Designing a minibinder for a fungal cyclin-dependent kinases regulatory subunit

The target, a fungal cyclin-dependent kinases regulatory subunit: MTTKRTNTSASVNAEQKRRDIEKYHEQIFYSARYSDDFWEYRHVILPKQLVKYLPTDRLALEEEWRGLGIRQSPGWEHYMRHAPEPHVLLFKREKDYQTKYPS

The starting binder: NEDEELLKLFKEFTKLLEFLAERNKIASKYLSPEVLNQLYVIKDRFKMLEEGEDEEAIIEYVRKNRDFLKKFKKVLEKVKEKVEEEERQ

Predicted structure:
């Protein structure tokens, strides 16, 4: 027997998440990029209403942070938490990524 | 008074953050990725607070984070010294 997912609870949670994203995604703040010799970086600040959808004990996978409404070009990796403010996601990408991997 | 001291800390720290960001090519040599990211996160936070033009919001933010901000400012002041030394050479 396939284990039942409680579609009712999952549907309600997914519906609430979708409504929150629709309502709050325009409040997502995207920093300018900054770099060192090897990497470029960016941080994204989520409105508090979306923070509850982040994983709490691990970094977010690309599909997960994109699923919160974060829109940025390819190559970014959620690589660190900003400990004082968990709603700040720290991203890194290979320096010159868009030159090395055009499109 | 305390409010004036908190505002002074905010203004001095803002200048330090801008100084280092303007000199990122040199400054990043002396910063771990963690400290570099923190620099830019705090810089954007301070910019948002300034754009809000709400002095009480600034004071409350600095008061809440006073110990962290003071410690981090000291770290960045050491980096500023290294940046200034490198620019003289």
């Amino acid at each position: 027997m396939t284990t039942k997912r409680t579609n009712t609870s999952a549907s309600v949670n997914a519906e609430q998440k979708r409504r929150d994203i629709e309502k709050y995604h325009e409040q997502i703040f995207y920093s300018a990029r900054y770099s060192d010799d090897f990497w470029e970086y960016r941080h994204v600040i989520l409105p508090k209403q979306l923070v509850k959808y982040l994983p709490t004990d691990r970094l977010a996978l690309e599909e997960e942070w994109r699923g919160l409404g974060i829109r940025q070009s390819p190559g970014w990796e959620h690589y660190m938490r900003h400990a004082p403010e968990p709603h700040v996601l720290l991203f890194k990408r290979e320096k010159d990524y868009q030159t090395k991997y055009p499109s | 008074n305390e409010d004036e001291e908190l505002l002074k800390l905010f203004k001095e720290f803002t200048k330090l953050l801008e100084f280092l960001a303007e000199r990122n090519k040199i400054a990043s040599k002396y910063l771990s990725p963690e400290v570099l990211n923190q620099l830019y996160v705090i810089k954007d936070r301070f910019k948002m607070l300034e754009e809000g033009e709400d002095e009480e919001a600034i004071i409350e933010y600095v008061r809440k984070n006073r110990d962290f901000l003071k410690k981090f400012k000291k770290v960045l002041e050491k980096v500023k010294e290294k940046v200034e030394e490198e620019e003289r050479q």

Every structure and outcome here is a computed prediction, and no binding was measured.

Problem: Assess whether three binder substitutions damage binding: Y to L at position 40, M to F at 48 and F to W at 68.

Solution: They do; predicted binding suffers. On the second helix, L40 still meets target Y34, but F48 loses methionine's contact with target F29. On the third, W68 reaches target H82 as well as P84. The first helix lets go of target S35 and D36, and these losses may outweigh the gains. The start remains the incumbent.

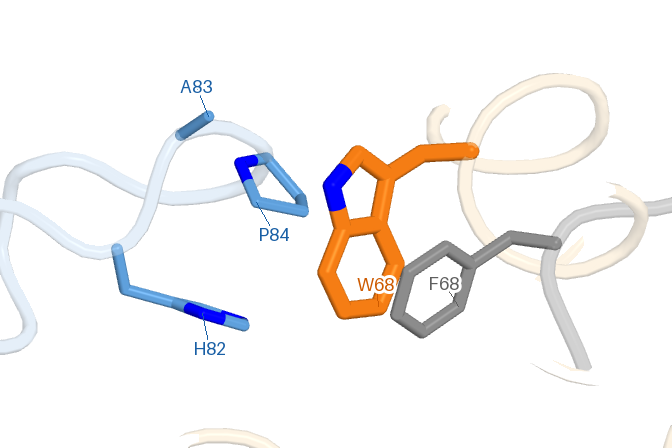
F to W at 68 beside target H82, A83 and P84, with the old side chain gray, the new orange and the target blue. Throughout, dashed lines are the polar contacts of just the one model drawn; a bond that most other predictions lack is treated as absent in the text.

Problem: After F to L at position 13 and E to K at 34, how well does this binder bind?

Solution: Probably better than before. Position 13, on the first helix, makes no steady target contact either way, and K34 lies against target M80 as glutamate did. The contacts don't explain the gain. Both substitutions enter the incumbent.

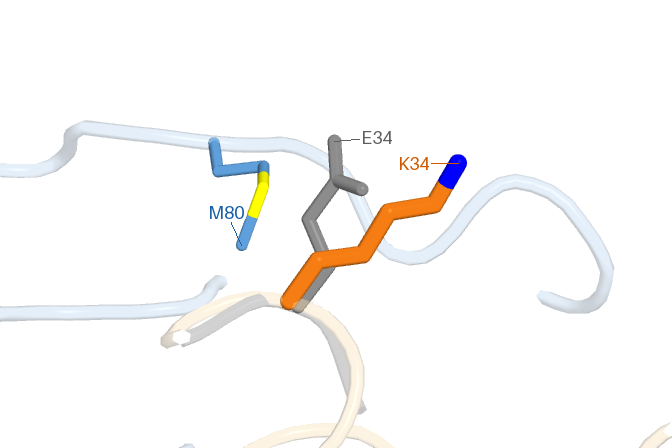
E to K at 34 beside target M80.

Problem: Briefly: M to Y at position 48, Y to F at 61, and binding?

Solution: The pair is predicted to impair it. F61, on the third helix, still touches target E85, while Y48 loses target F29. Two rings have now missed that contact, suggesting that flexible methionine fits better.

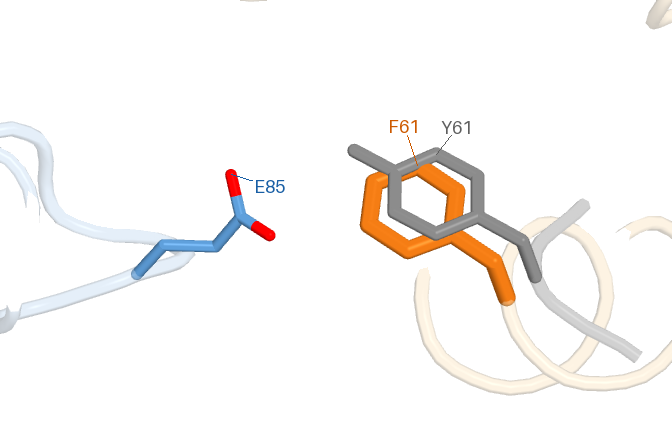
Y to F at 61 beside target E85.

Problem: Assess whether N to L at position 24, P to M at 33 and V to S at 41 damage binding.

Solution: They do; predicted binding suffers badly, and the model cannot place the binder reliably. Leucine cannot make N24's hydrogen bond to the backbone of target S35. Methionine replaces the proline resting on target Y41, and serine puts a small polar group where valine nestled against target H43, H82 and V88. Any of these could matter.

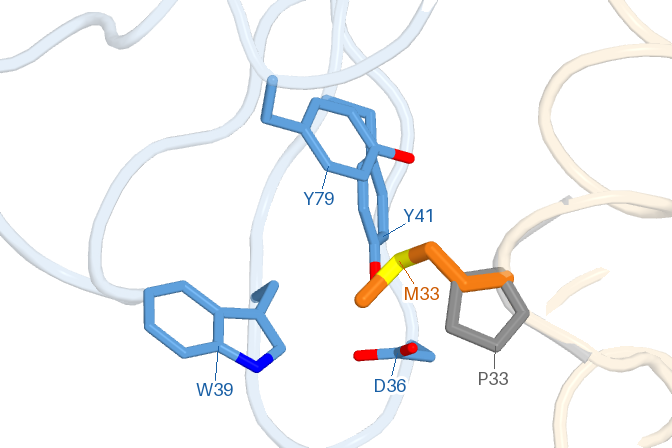
P to M at 33, laid onto the earlier pose, near target D36, W39, Y41 and Y79.

Problem: After L to D at position 36, R to E at 45 and F to L at 68, how well does this binder bind?

Solution: Probably far less well, with no dependable pose. Binder R45 formed a salt bridge with target E85 and a hydrogen bond to H87, so glutamate there plausibly brings repulsion. The variant also swaps a leucine touching target Y41 for a charge and removes the ring lying on target P84.

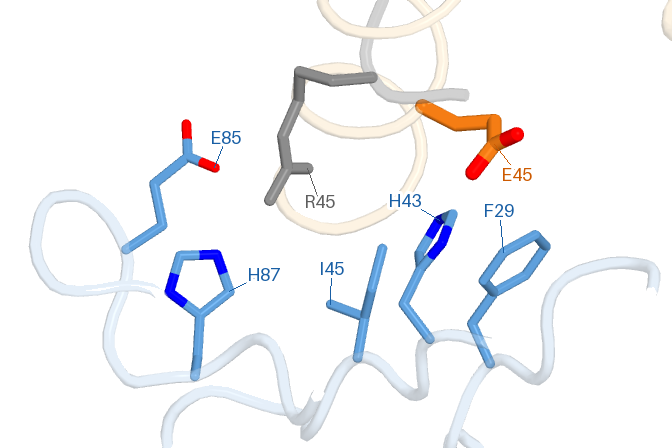
R to E at 45 among target F29, H43, I45, E85 and H87.

Problem: Briefly: Y to M at position 40, V to Y at 41, and binding?

Solution: They impair it, by prediction. M40 keeps target Y34, and the binder's new Y41 retains valine's partners while hydrogen bonding to target H82. However, binder N24 loses its backbone bond and binder F68 leaves target P84. The larger ring may nudge the helices out of place.

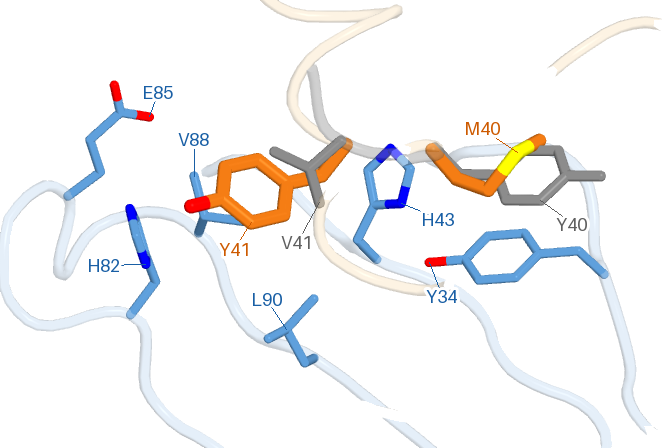
V to Y at 41 and Y to M at 40 near target Y34, H43, H82 and V88.

Problem: Assess whether Y to V at position 40, V to Y at 41 and D to E at 44 damage binding.

Solution: They don't; predicted binding is about the same. The pose shifts: V40 touches target Y34 and Y41, while binder Y41 adds target L90 and a hydrogen bond to E85. E44 trades target F29 and H43 for Y34, and binder N24, S28 and P33 lose their contacts. Gains and losses seem to cancel, and the incumbent stays.

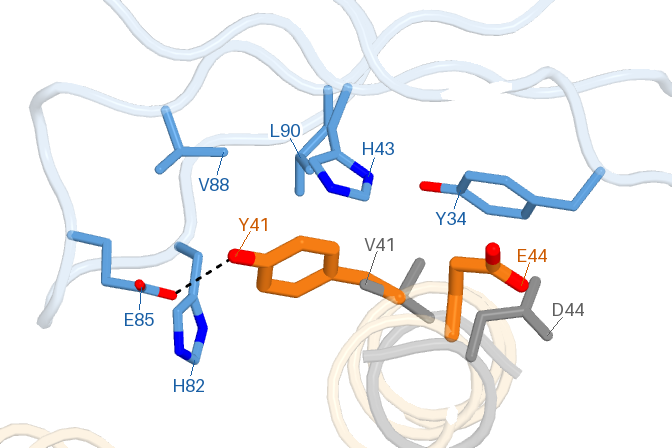
V to Y at 41 and D to E at 44 near target Y34, H43, E85 and L90, with the old binder laid onto the new pose.

Problem: After V to N at position 41, R to D at 45 and Y to H at 61, how well does this binder bind?

Solution: Probably much less well; no convincing complex emerges. Asparagine puts a polar amide against a partly hydrophobic patch, aspartate brings a like charge toward target E85, and histidine replaces that glutamate's other neighbor. Both acids tried at 45 accompany severe losses, though neither comes alone.

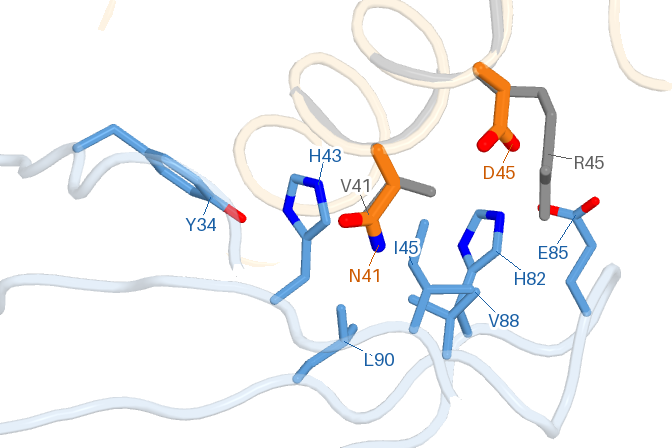
V to N at 41 and R to D at 45, laid onto the earlier pose, near target H43, H82, E85 and V88.

Problem: Briefly: Y to F at position 40, Y to F at 61, and binding?

Solution: The model has them impairing it sharply. Only two hydroxyls go, yet the binder shifts: F40 moves from target Y34 to M80, and F61 from target E85 to F38. Binder P33, K34 and M48 lose their partners. The hydroxyls may help set the pose, although F61 stayed by target E85 in trial 3.

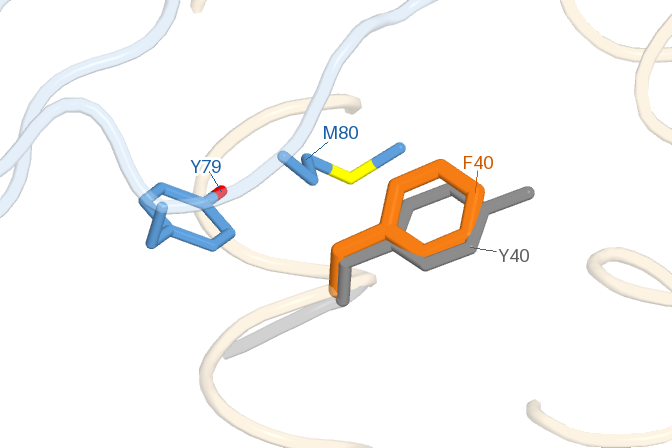
Y to F at 40 near target Y79 and M80, with the old binder laid onto the new pose.

Problem: Assess whether N to Q at position 24, P to W at 33 and K to L at 34 damage binding.

Solution: They do; modelled binding suffers. The longer Q24 only grazes target S35, without the hydrogen bond, and binder S28 loses target D36. W33 leaves target Y41 for Y79 and M80, while L34 keeps M80. The added hydrophobic bulk apparently fails to repay the first helix's lost hold.

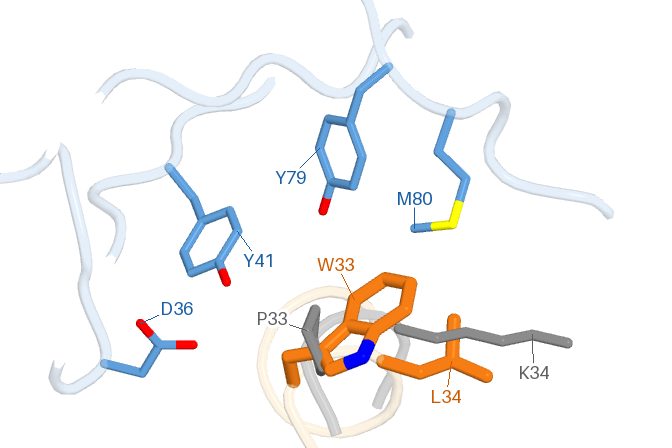
P to W at 33 and K to L at 34 near target D36, Y41, Y79 and M80.

Problem: After N to L at position 37, D to Y at 44 and M to W at 48, how well does this binder bind?

Solution: Probably far less well. L37 fills asparagine's place but cannot hydrogen bond to target Y34 and Y79. Y44 exchanges a hydrogen bond with target H43 for one with the backbone of target A32, and W48 loses target F29. Covering the two tyrosines without satisfying their hydroxyls may be costly.

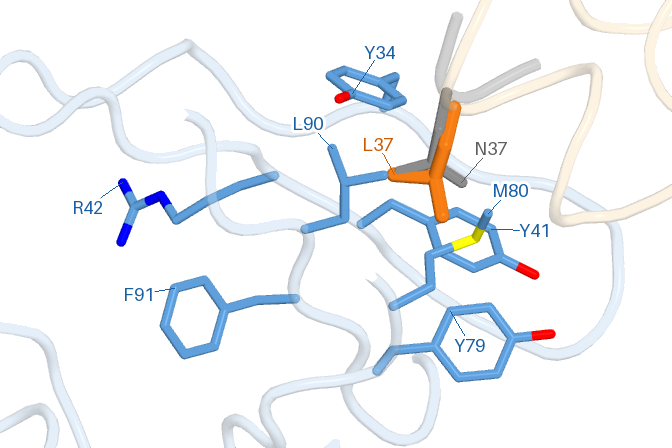
N to L at 37 among target Y34, Y41, Y79, M80 and L90.

Problem: Briefly: L to F at position 36, V to T at 41, F to Y at 68, and binding?

Solution: They are expected to impair it greatly. F36 extends from target Y41 to Y34 and S35, and Y68 keeps target P84. T41 hydrogen bonds to target H43 and trades V88 for L90. Binder N24 loses its backbone bond, and binder D44 leaves target F29. As with serine and asparagine, a small polar residue may suit position 41 poorly.

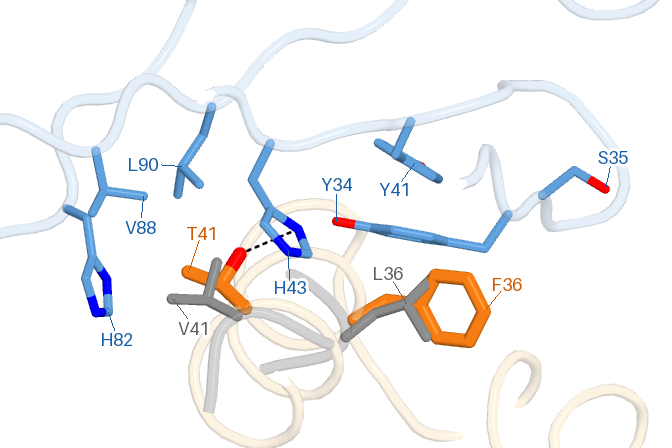
V to T at 41 and L to F at 36 near target Y34, Y41, H43 and V88.

Problem: Assess whether N to L at position 37, D to L at 44 and F to K at 68 damage binding.

Solution: They do; predicted binding suffers severely, leaving the pose uncertain. The leucines cannot supply the hydrogen bonds to target Y34, Y79 and H43, and lysine offers target P84 no ring. Losing these together probably removes too much of what positions the binder.

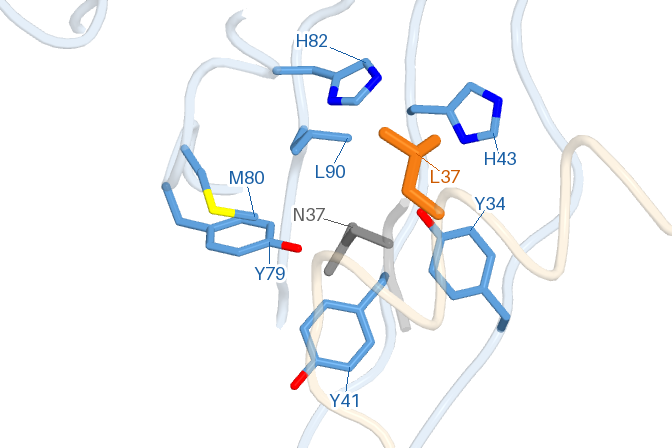
N to L at 37 near target Y34, Y41, Y79 and L90.

Problem: After L to E at position 36, N to K at 37 and Q to N at 38, how well does this binder bind?

Solution: Probably much less well. E36 leaves target Y41, and K37 touches target Y41 and Y79 without asparagine's hydrogen bonds. N38, like glutamine, merely brushes target H82. Binder N24, S28 and P33 also disengage. Charged side chains seem ill suited to this cluster of tyrosines.

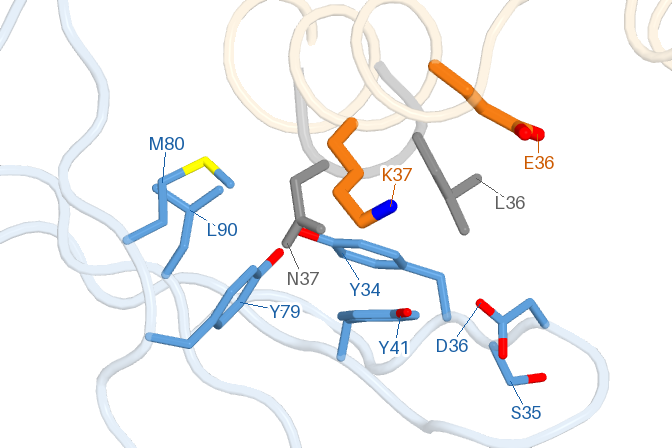
N to K at 37 and L to E at 36 near target Y34, Y41 and Y79.

Problem: Briefly: N to H at position 65, F to L at 72, V to I at 75, and binding?

Solution: They are predicted to improve it. All lie on the third helix. H65 settles against target P84, which asparagine hardly reached, while 72 and 75 still make no steady target contact. Binder F68 gains target H82 and binder L36 gains Y34, though binder N37 loses target Y41. The histidine ring may help, as may repacking within the binder. All three join the incumbent.

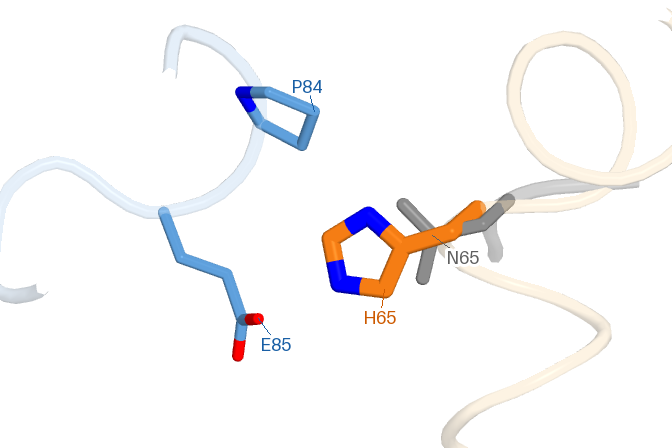
N to H at 65 beside target P84 and E85.

Problem: Assess whether P to Y at position 33, N to S at 37 and F to S at 68 damage binding.

Solution: They do; predicted binding suffers heavily, and the binder adopts a different pose. Y33 moves from target Y41 to H43, E85 and V88. S37 bonds to target Y79 but no longer Y34, and S68 abandons target H82 and P84 for a hydrogen bond to D37. The smaller serines may be unable to hold the earlier arrangement.

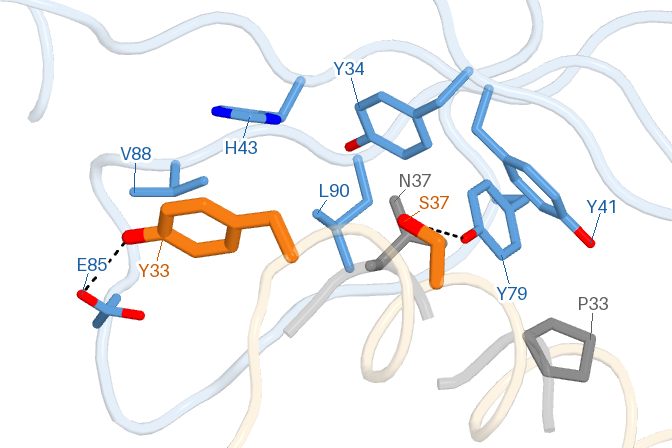
N to S at 37 and P to Y at 33 near target Y41, H43, Y79 and E85.

The best design comes from trial 15 and is predicted to bind far better than the start, with a confidently modelled interface. It carries F to L at 13, E to K at 34, N to H at 65, F to L at 72 and V to I at 75.

The final binder: NEDEELLKLFKELTKLLEFLAERNKIASKYLSPKVLNQLYVIKDRFKMLEEGEDEEAIIEYVRKHRDFLKKLKKILEKVKEKVEEEERQ

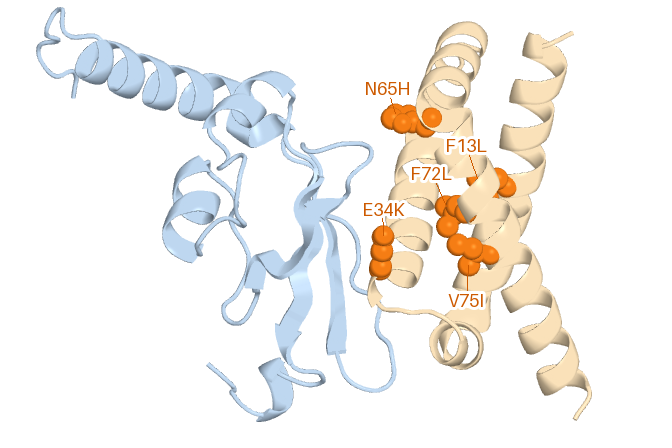
The final complex, with the target pale blue, the binder pale orange and side chains that differ from the start as orange spheres.

The predictions favor a second helix that mixes compact hydrophobic residues with well-placed polar ones. Binder P33, L36 and Y40 cover target Y41 and Y34, while N37 hydrogen bonds to target Y34 and Y79. Binder V41 fits against target H43, H82 and V88, although tyrosine is tolerated there in one combination. Binder D44 bonds to target H43, R45 pairs with target E85, and flexible M48 reaches target F29.

On either side, they favor a short amide at binder position 24 for the backbone of target S35, tyrosine at 61 for target E85, and rings at 65 and 68 for target P84. They disfavor acids at 36 and 45, replacing N37, small polar residues at 41 and aromatics at 48. Every substitution was tried in combination, so these preferences remain inferences.